Antibody substitutions against molybdopterin synthase

The target was the catalytic subunit of a bacterial molybdopterin synthase: MTPFTLSQAPLTPETHRTVLQDASAGAYACFEGWVRDHNEGRAVIRLEYEAFEALANLEGARIVQEAITRYGVRAACVHRVGSLEIGDLAVWVGVSAPHRGPAFDACRYIIDEVKHRVPIWKKEHYLDGDSGWVNCEHCAAHARHAHSPG

The starting antibody Fv, with each chain numbered sequentially and its residues prefixed H: (heavy) or L: (light) to distinguish them from the target's, was: VH: EVQLVESGGGVVQPGRSLRLSCAASGFTFKDFPMHWVRQAPGKGPEWVAVIALDPDVTHSADSVKGRFTISRDNSFNTLYLQMNSLGPEDTAVYYCARLNTPGPDEEEPRGIDFWGQGTLVTVSS VL: QSVLTQPPSVSGAPGQRVTISCTGSSSNIGVGFFVHWYQQLPGRAPKLLIFDDSERPSGVPDRFSGSKSGTSASLAITGLQTEDEAYYYCQSLGDDWRSTVFGGGTKVTVL

Backbone model:
Amino acid sequence: MTPFTLSQAPLTPETHRTVLQDASAGAYACFEGWVRDHNEGRAVIRLEYEAFEALANLEGARIVQEAITRYGVRAACVHRVGSLEIGDLAVWVGVSAPHRGPAFDACRYIIDEVKHRVPIWKKEHYLDGDSGWVNCEHCAAHARHAHSPG
Amino acid sequence: EVQLVESGGGVVQPGRSLRLSCAASGFTFKDFPMHWVRQAPGKGPEWVAVIALDPDVTHSADSVKGRFTISRDNSFNTLYLQMNSLGPEDTAVYYCARLNTPGPDEEEPRGIDFWGQGTLVTVSS
Amino acid sequence: QSVLTQPPSVSGAPGQRVTISCTGSSSNIGVGFFVHWYQQLPGRAPKLLIFDDSERPSGVPDRFSGSKSGTSASLAITGLQTEDEAYYYCQSLGDDWRSTVFGGGTKVTVL
Repeated sequence: MTPFTLSQAPLTPETHRTVLQDASAGAYACFEGWVRDHNEGRAVIRLEYEAFEALANLEGARIVQEAITRYGVRAACVHRVGSLEIGDLAVWVGVSAPHRGPAFDACRYIIDEVKHRVPIWKKEHYLDGDSGWVNCEHCAAHARHAHSPG
Repeated sequence: EVQLVESGGGVVQPGRSLRLSCAASGFTFKDFPMHWVRQAPGKGPEWVAVIALDPDVTHSADSVKGRFTISRDNSFNTLYLQMNSLGPEDTAVYYCARLNTPGPDEEEPRGIDFWGQGTLVTVSS
Repeated sequence: QSVLTQPPSVSGAPGQRVTISCTGSSSNIGVGFFVHWYQQLPGRAPKLLIFDDSERPSGVPDRFSGSKSGTSASLAITGLQTEDEAYYYCQSLGDDWRSTVFGGGTKVTVL
């Protein structure tokens, strides 16, 4: 288990969080990103996530360690890559901390920074057979230079 | 320019207490986790404690846990180390250290990028 | 706590290459973790030399380089100079992912 992981396999938060077990922690906070069944009025039937693995792992590890050192927490993040179905877990962030304040702050920091800095993008497949890549426009400054598949 | 100035070291008898201070200037002190690191004569550095951005969140090395307390006063840009029940094994130069975690657009190094000059604590009969 | 193991000393003649190893575990040096290196001149505080395994802060000569493989990190000094005679320490996050761990240090002697 590393601070940031790309996973081809389905995520298992109950397993992932075991690295965060800490007798001195008073709080656990997490974030789970789920695959929805629609986007902008269209029925989504599946997603694909792609990453530039070396750079994604490097940036993801930096983000999690920033959170650990800033907030005094233990934390981890696992992001799914490959083909996902509706309802699958796309990303898990877990944080254990002495108090709820640092737990929430670090959890929010990690997911926000991962979405803005880590070169991961998704391709949605629609019921009518069309597909398209969806990027975060607010992430575009770093994502345009790194790993957008276009 | 970043400056970290330790004070409060000296010679004390075993079992006594001592309080170290570190005056910080040249940066926004409240935005940085801070560390105490000590170095016994002829030895490498030994991490002592860290205080996070939230002053209530602290962690200490097992060797000092229960005896040493790190704290910070963000309104006076000062880091503290309260050292109780001192023994000969605590004899060392104590460094105040800044941990830098720059954002993605900053050209600064990550890690402990500034160290004070240290203050000597000698525990001797 | 975690242990980072360094050789106690290495030596080289001016102009030569020396390397310093830092051995830990998969939970403090392996993939997804970062190693930093510090130089300590006699009578001085440590100074950050390499961060994030291989990055040099501004002002550090490019004859200093860092690398990492498996659970071991390495600091290389090429073109060894007399002013490089110092102690060198590696540092990582501890196995508990909150403490900080230093290696015991390596004395570089310039012959």

All structures and binding effects described here were predicted by computation, and none was measured.

1. The first mutant, D to G at position H:54 with D to N at position L:52, was predicted to leave binding about the same, so the starting design remained the current lead. L:D52 had formed a salt bridge with the target's R62, which the neutral asparagine only grazed. L:E55 picked up a bridge to that arginine, which may have compensated. Position H:54 lay at the fringe of the interface with either residue.

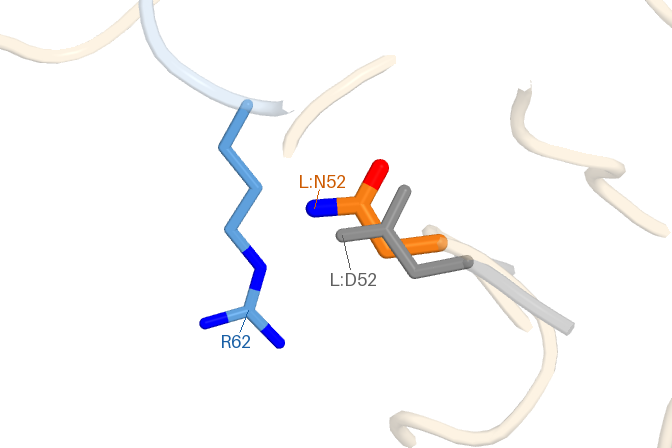
D to N at position L:52 beside target R62, with the old side chain in gray, the new one in orange and the target's residues in blue. Here and below, any dashes link polar atoms that lie close in one sampled model; only those that persist from model to model count as bonds in the text.

2. Combining A to G at position H:52 with T to V at position H:101 was predicted to weaken binding, and neither was kept. H:A52, in CDR-H2, had rested against Y71, whereas glycine found no lasting contact. In CDR-H3, valine packed against the helical residues E66, T69 and R70 and kept a backbone hydrogen bond to R70, but lacked the hydroxyl for threonine's side-chain bond. Hydrogen bonds from H:L53 to R70 and H:H59 to G72 also disappeared.

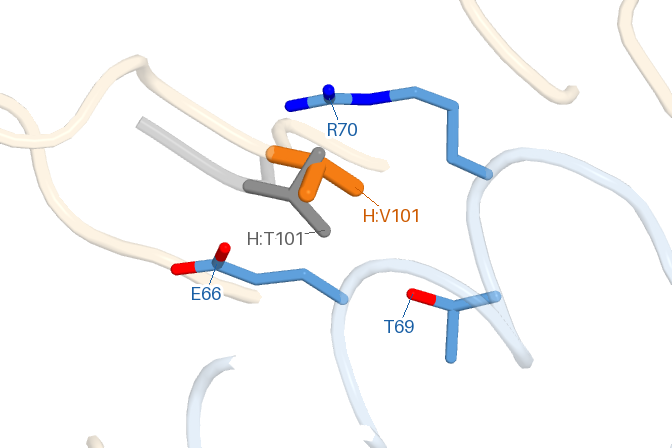
T to V at position H:101, with target E66, T69 and R70.

3. P to V at position H:33 and W to F at position L:97 together weakened predicted binding, leaving the current lead in place. Valine turned a glancing contact with R70 into packing. In CDR-L3, however, L:W97 had spanned T2, P3, V19 and A75, and the smaller phenylalanine lay against M1 and I68 instead. Uncovering that largely nonpolar patch may have been costly, although H:L53 also lost its backbone bond to R70.

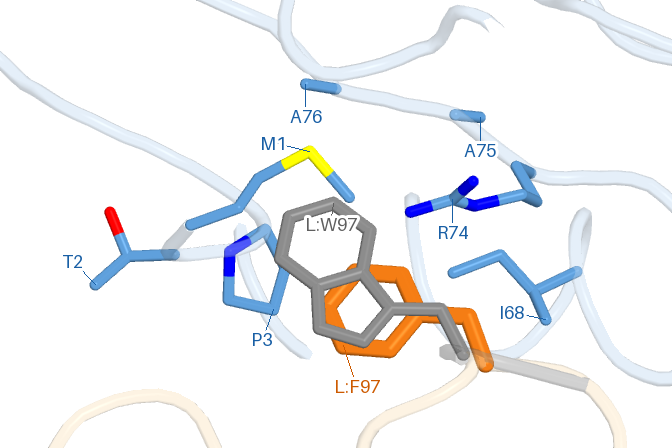
W to F at position L:97, with target M1, T2, P3, I68, R74, A75 and A76.

4. With T to H at position H:101 and E to F at position L:55, predicted binding hardly moved, and the mutant was set aside. Histidine gave up the backbone bond to R70 but still hydrogen-bonded to that residue and packed against it, suggesting that another polar side chain could serve here. Position L:55 only brushed R62 before and after.

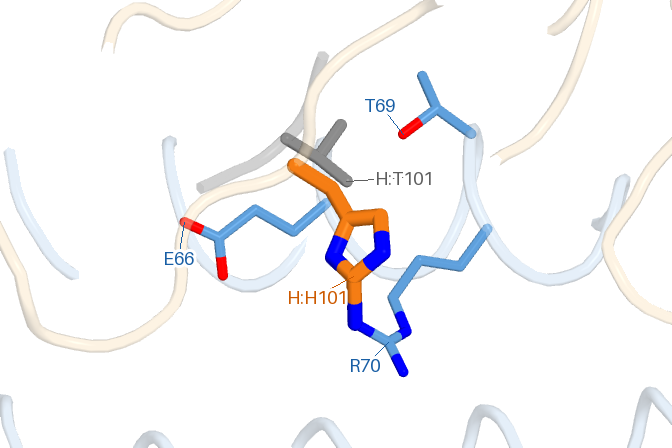
T to H at position H:101, with target E66, T69 and R70.

5. W to F at position L:97, paired with R to V at position L:98, was predicted to weaken binding greatly and was discarded. In the current lead, the tryptophan covered its nonpolar patch while L:R98 made a salt bridge with D22 and a hydrogen bond to S24. A valine side chain can make neither interaction. The mutant could not be placed reliably on the target, so its contacts were unknown.

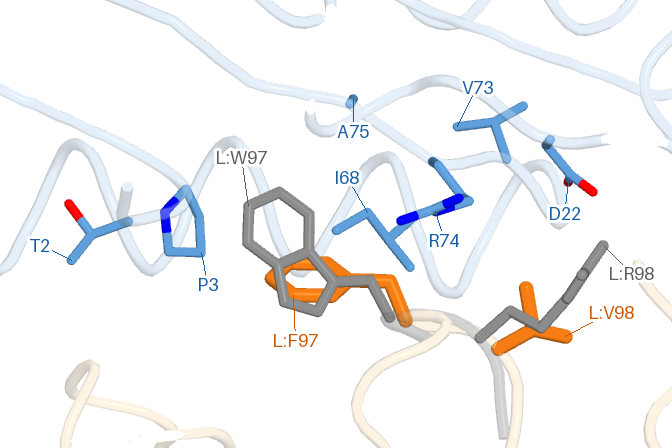
W to F at position L:97 and R to V at position L:98, laid onto the earlier design's pose, with target T2, P3, D22, I68, V73, R74 and A75.

6. The mutant carrying T to Y at position H:101 and R to H at position L:98 was predicted to bind about as well as the current lead, which stayed. Tyrosine kept the backbone bond to R70, packed along Q65, E66 and T69, and made its side-chain hydrogen bond to Q65 instead of R70. Histidine left D22 and S24 to lie against V73 and R74. Gains and losses may have cancelled, but the D22 salt bridge appeared dispensable in this pairing.

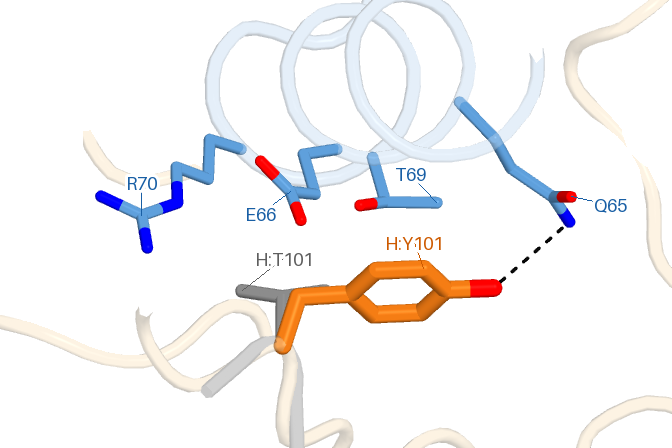
T to Y at position H:101, with target Q65, E66, T69 and R70.

7. G to P at position H:103 and R to Y at position H:110 were predicted to strengthen binding, and this mutant became the current lead. H:R110 had bridged to E66, but at the price of holding a positive charge near R62 and R117. Neutral tyrosine packed against Q65 and hydrogen-bonded to T69, while L:H36 and L:D52 gained bonds to Q65. Relief of repulsion was a plausible cause. The proline scarcely reached the target but might have helped by stiffening CDR-H3.

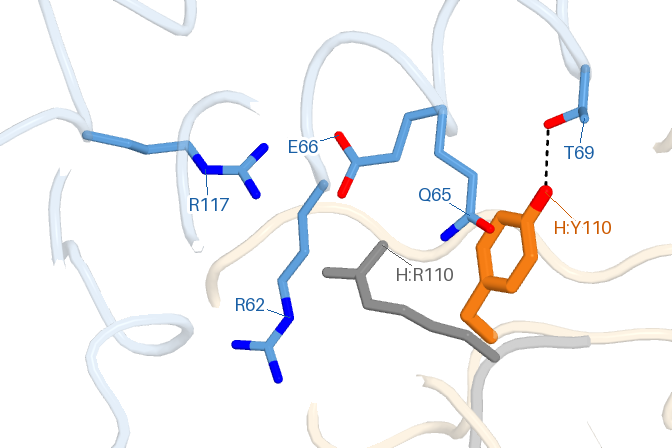
R to Y at position H:110, with target R62, Q65, E66, T69 and R117.

8. Substituting D to N at position H:105 and D to Y at position L:96 sharply weakened predicted binding, so both were dropped. L:D96 had made a backbone hydrogen bond to R74, whereas the bulky tyrosine lay against I68, T69 and G72. The bonds from L:H36 and L:D52 to Q65 vanished, as did the packing of L:L93 on I68, suggesting that the light chain had been unseated. Position H:105 lost only faint contacts with R144 and H145.

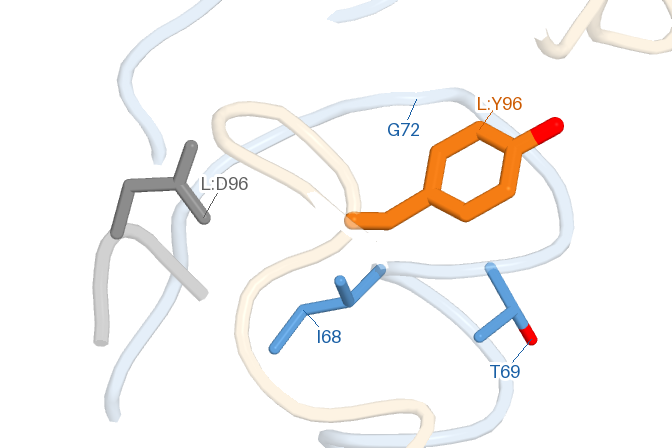
D to Y at position L:96, with the old binder laid onto the new pose beside target I68, T69 and G72.

9. P to L at position H:104 came with R to V at position L:98, and predicted binding was far weaker than in the current lead, which was retained. Proline had packed against R117 and H145, but leucine sat on L58, E59 and R62, implying a repositioned loop. Valine lost the arginine's links to D22, S24 and R74 and merely skimmed V73. The bonds from L:H36 and L:D52 to Q65 were again lost. Either substitution could have been responsible.

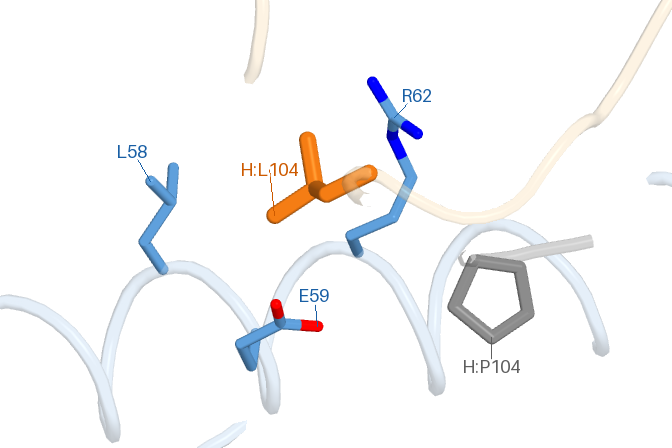
P to L at position H:104, with the old binder laid onto the new pose beside target L58, E59 and R62.

10. A to V at position H:52 together with P to K at position H:102 strengthened predicted binding, and both passed into the current lead. Valine kept alanine's contact with Y71 and also reached R70, consistent with a slightly larger nonpolar group filling space at the end of the helix. Lysine made only marginal contact with E66 and R70, and H:P104 came away from R117. The contacts pointed toward the valine, but its effect was not isolated.

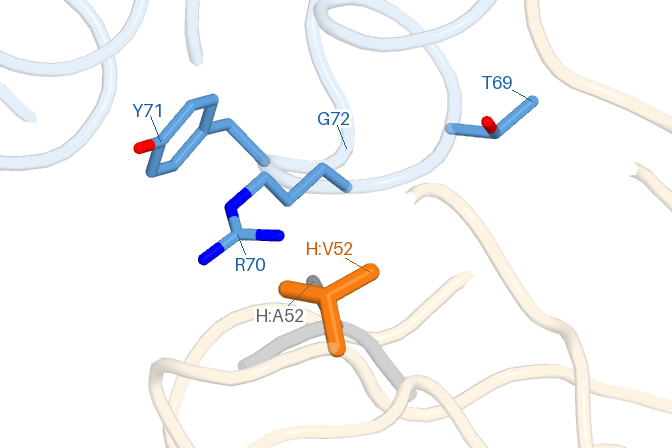
A to V at position H:52, with target T69, R70, Y71 and G72.

11. For T to L at position H:101 plus W to I at position L:97, the prediction was much weaker binding, and the current lead was unchanged. Leucine still touched R70 but lost threonine's hydrogen bond to it and the packing on T69. Isoleucine kept R74 while exchanging P3 and V19 for M1 and I68, much as phenylalanine had in mutant 3. H:V52 also lost contact with R70. Removing a polar bond and a broad ring together probably loosened both chains' hold.

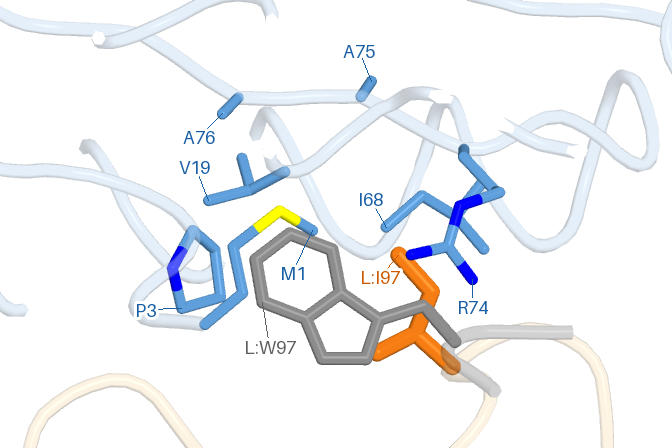
W to I at position L:97, with target M1, P3, V19, I68, R74, A75 and A76.

12. L to R at position H:99 and V to Y at position L:31 were predicted to strengthen binding and were carried forward in the current lead. In CDR-L1, valine had hardly reached T2. Tyrosine spread over M1, T2, P3 and V19 and hydrogen-bonded to the T2 backbone, so its ring and hydroxyl seemed well suited to the target's N-terminus. L:W97 gained L20, while H:H59 lost its bond to G72. Arginine packed on T69 as leucine had, so the contacts revealed no role for its charge.

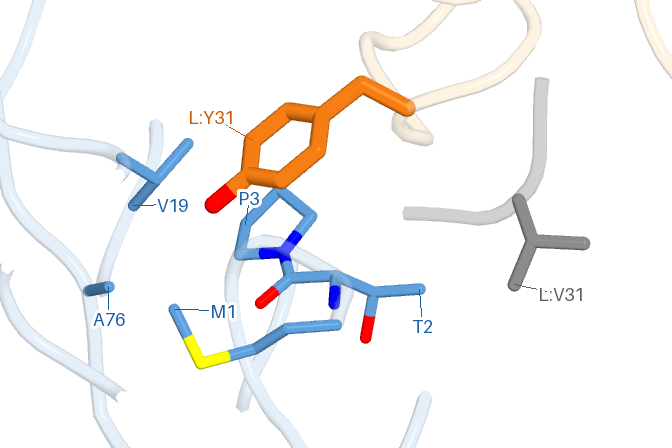
V to Y at position L:31, with the old binder laid onto the new pose beside target M1, T2, P3, V19 and A76.

13. Pairing T to L at position H:101 with Y to E at position H:110 weakened predicted binding, and the mutant was not adopted. In the current lead, H:Y110 now packed against R62 and E66 and hydrogen-bonded to E66 and R117. Glutamate lost all of these and put a negative charge beside E66, where repulsion was likely. Leucine again removed the hydrogen bond to R70, and H:K102 lost a salt bridge it had by then formed with E113.

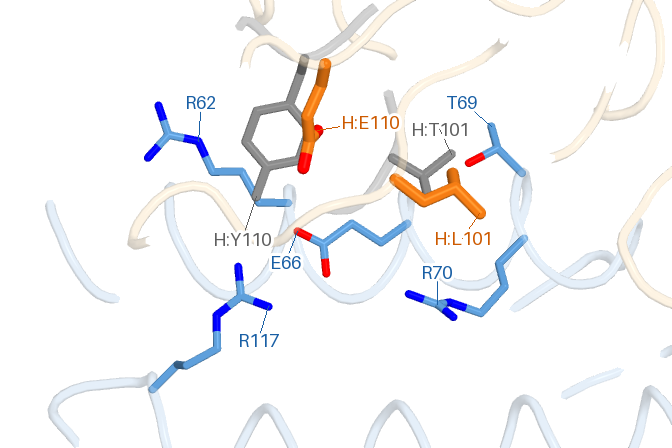
T to L at position H:101 and Y to E at position H:110, with target R62, E66, T69, R70 and R117.

14. Y to P at position L:31 with D to L at position L:52 was predicted to weaken binding, and the current lead stood. Proline reduced the tyrosine's broad coverage to a light touch on T2. Leucine packed against R62 but could not replace aspartate's salt bridge. The heavy chain gained contacts with G72 and R117, which apparently did not make up for these losses or for its own broken bonds to R70 and E113.

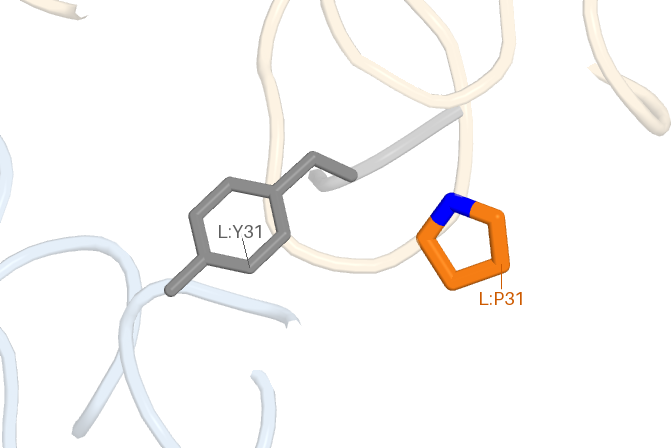
Y to P at position L:31, with the old binder laid onto the new pose and no target residue near enough to draw.

15. L to Q at position H:53 and Y to M at position L:31 gave weaker predicted binding, and neither was retained. H:L53 had packed against R70 and shared a backbone-to-backbone hydrogen bond with it, while glutamine kept only a slight contact. Methionine stayed near M1, T2, P3 and V19 without packing firmly or bonding to T2, suggesting that hydrophobicity alone was insufficient there. The bridge from H:K102 to E113 was also lost.

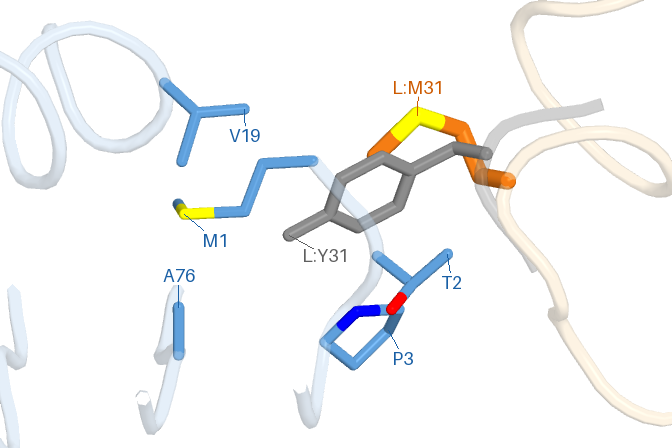
Y to M at position L:31, with target M1, T2, P3, V19 and A76.

The best design overall was mutant 12, which had a confidently modelled interface and was predicted to bind far more strongly than the start. It had acquired H:V52, H:R99, H:K102, H:P103, H:Y110 and L:Y31.

Its sequence was: VH: EVQLVESGGGVVQPGRSLRLSCAASGFTFKDFPMHWVRQAPGKGPEWVAVIVLDPDVTHSADSVKGRFTISRDNSFNTLYLQMNSLGPEDTAVYYCARRNTKPPDEEEPYGIDFWGQGTLVTVSS VL: QSVLTQPPSVSGAPGQRVTISCTGSSSNIGYGFFVHWYQQLPGRAPKLLIFDDSERPSGVPDRFSGSKSGTSASLAITGLQTEDEAYYYCQSLGDDWRSTVFGGGTKVTVL

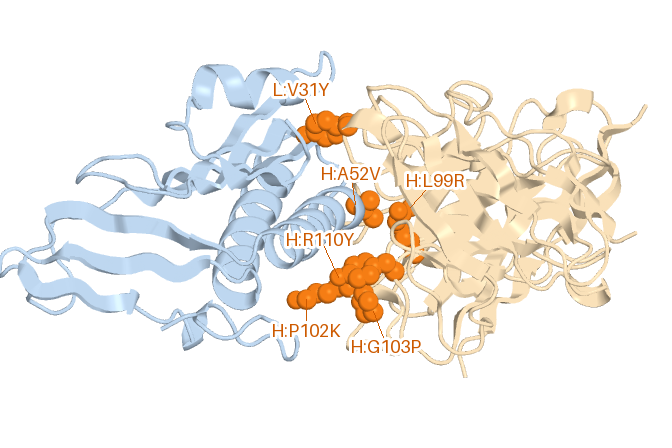
The whole final complex, with the target in pale blue, the binder in pale orange and the side chains that differ from the start as orange spheres.

Taken together, the predictions favored a binder that gripped both the target's helix from L58 to Y71 and the neighboring N-terminal patch. Because substitutions came in pairs, the preferences at single positions remain inferences. Along the helix, the favored residues were a compact nonpolar valine at H:52, leucine at H:53 against R70, and a hydrogen-bonding side chain at H:101, where histidine and tyrosine were tolerated in place of threonine. Position H:110 faced the mixed charges of R62, E66 and R117, and neutral tyrosine fared better than a residue of either charge. R62 was well served by an acidic partner, usually L:D52.

At the N-terminal patch, the predictions favored large aromatics: tyrosine at L:31 over M1, T2, P3 and V19, and tryptophan at L:97 against V19, L20, I68, R74 and A75. Beside them, arginine at L:98 suited D22 and S24, although histidine was tolerated. Predicted binding was weaker in mutants that shrank either aromatic, put a purely aliphatic residue at H:101 or L:98, or removed the side chain at H:52. Tyrosine at L:96 and leucine at H:104 also belonged to disfavored mutants, in which contacts changed well beyond the substituted sites.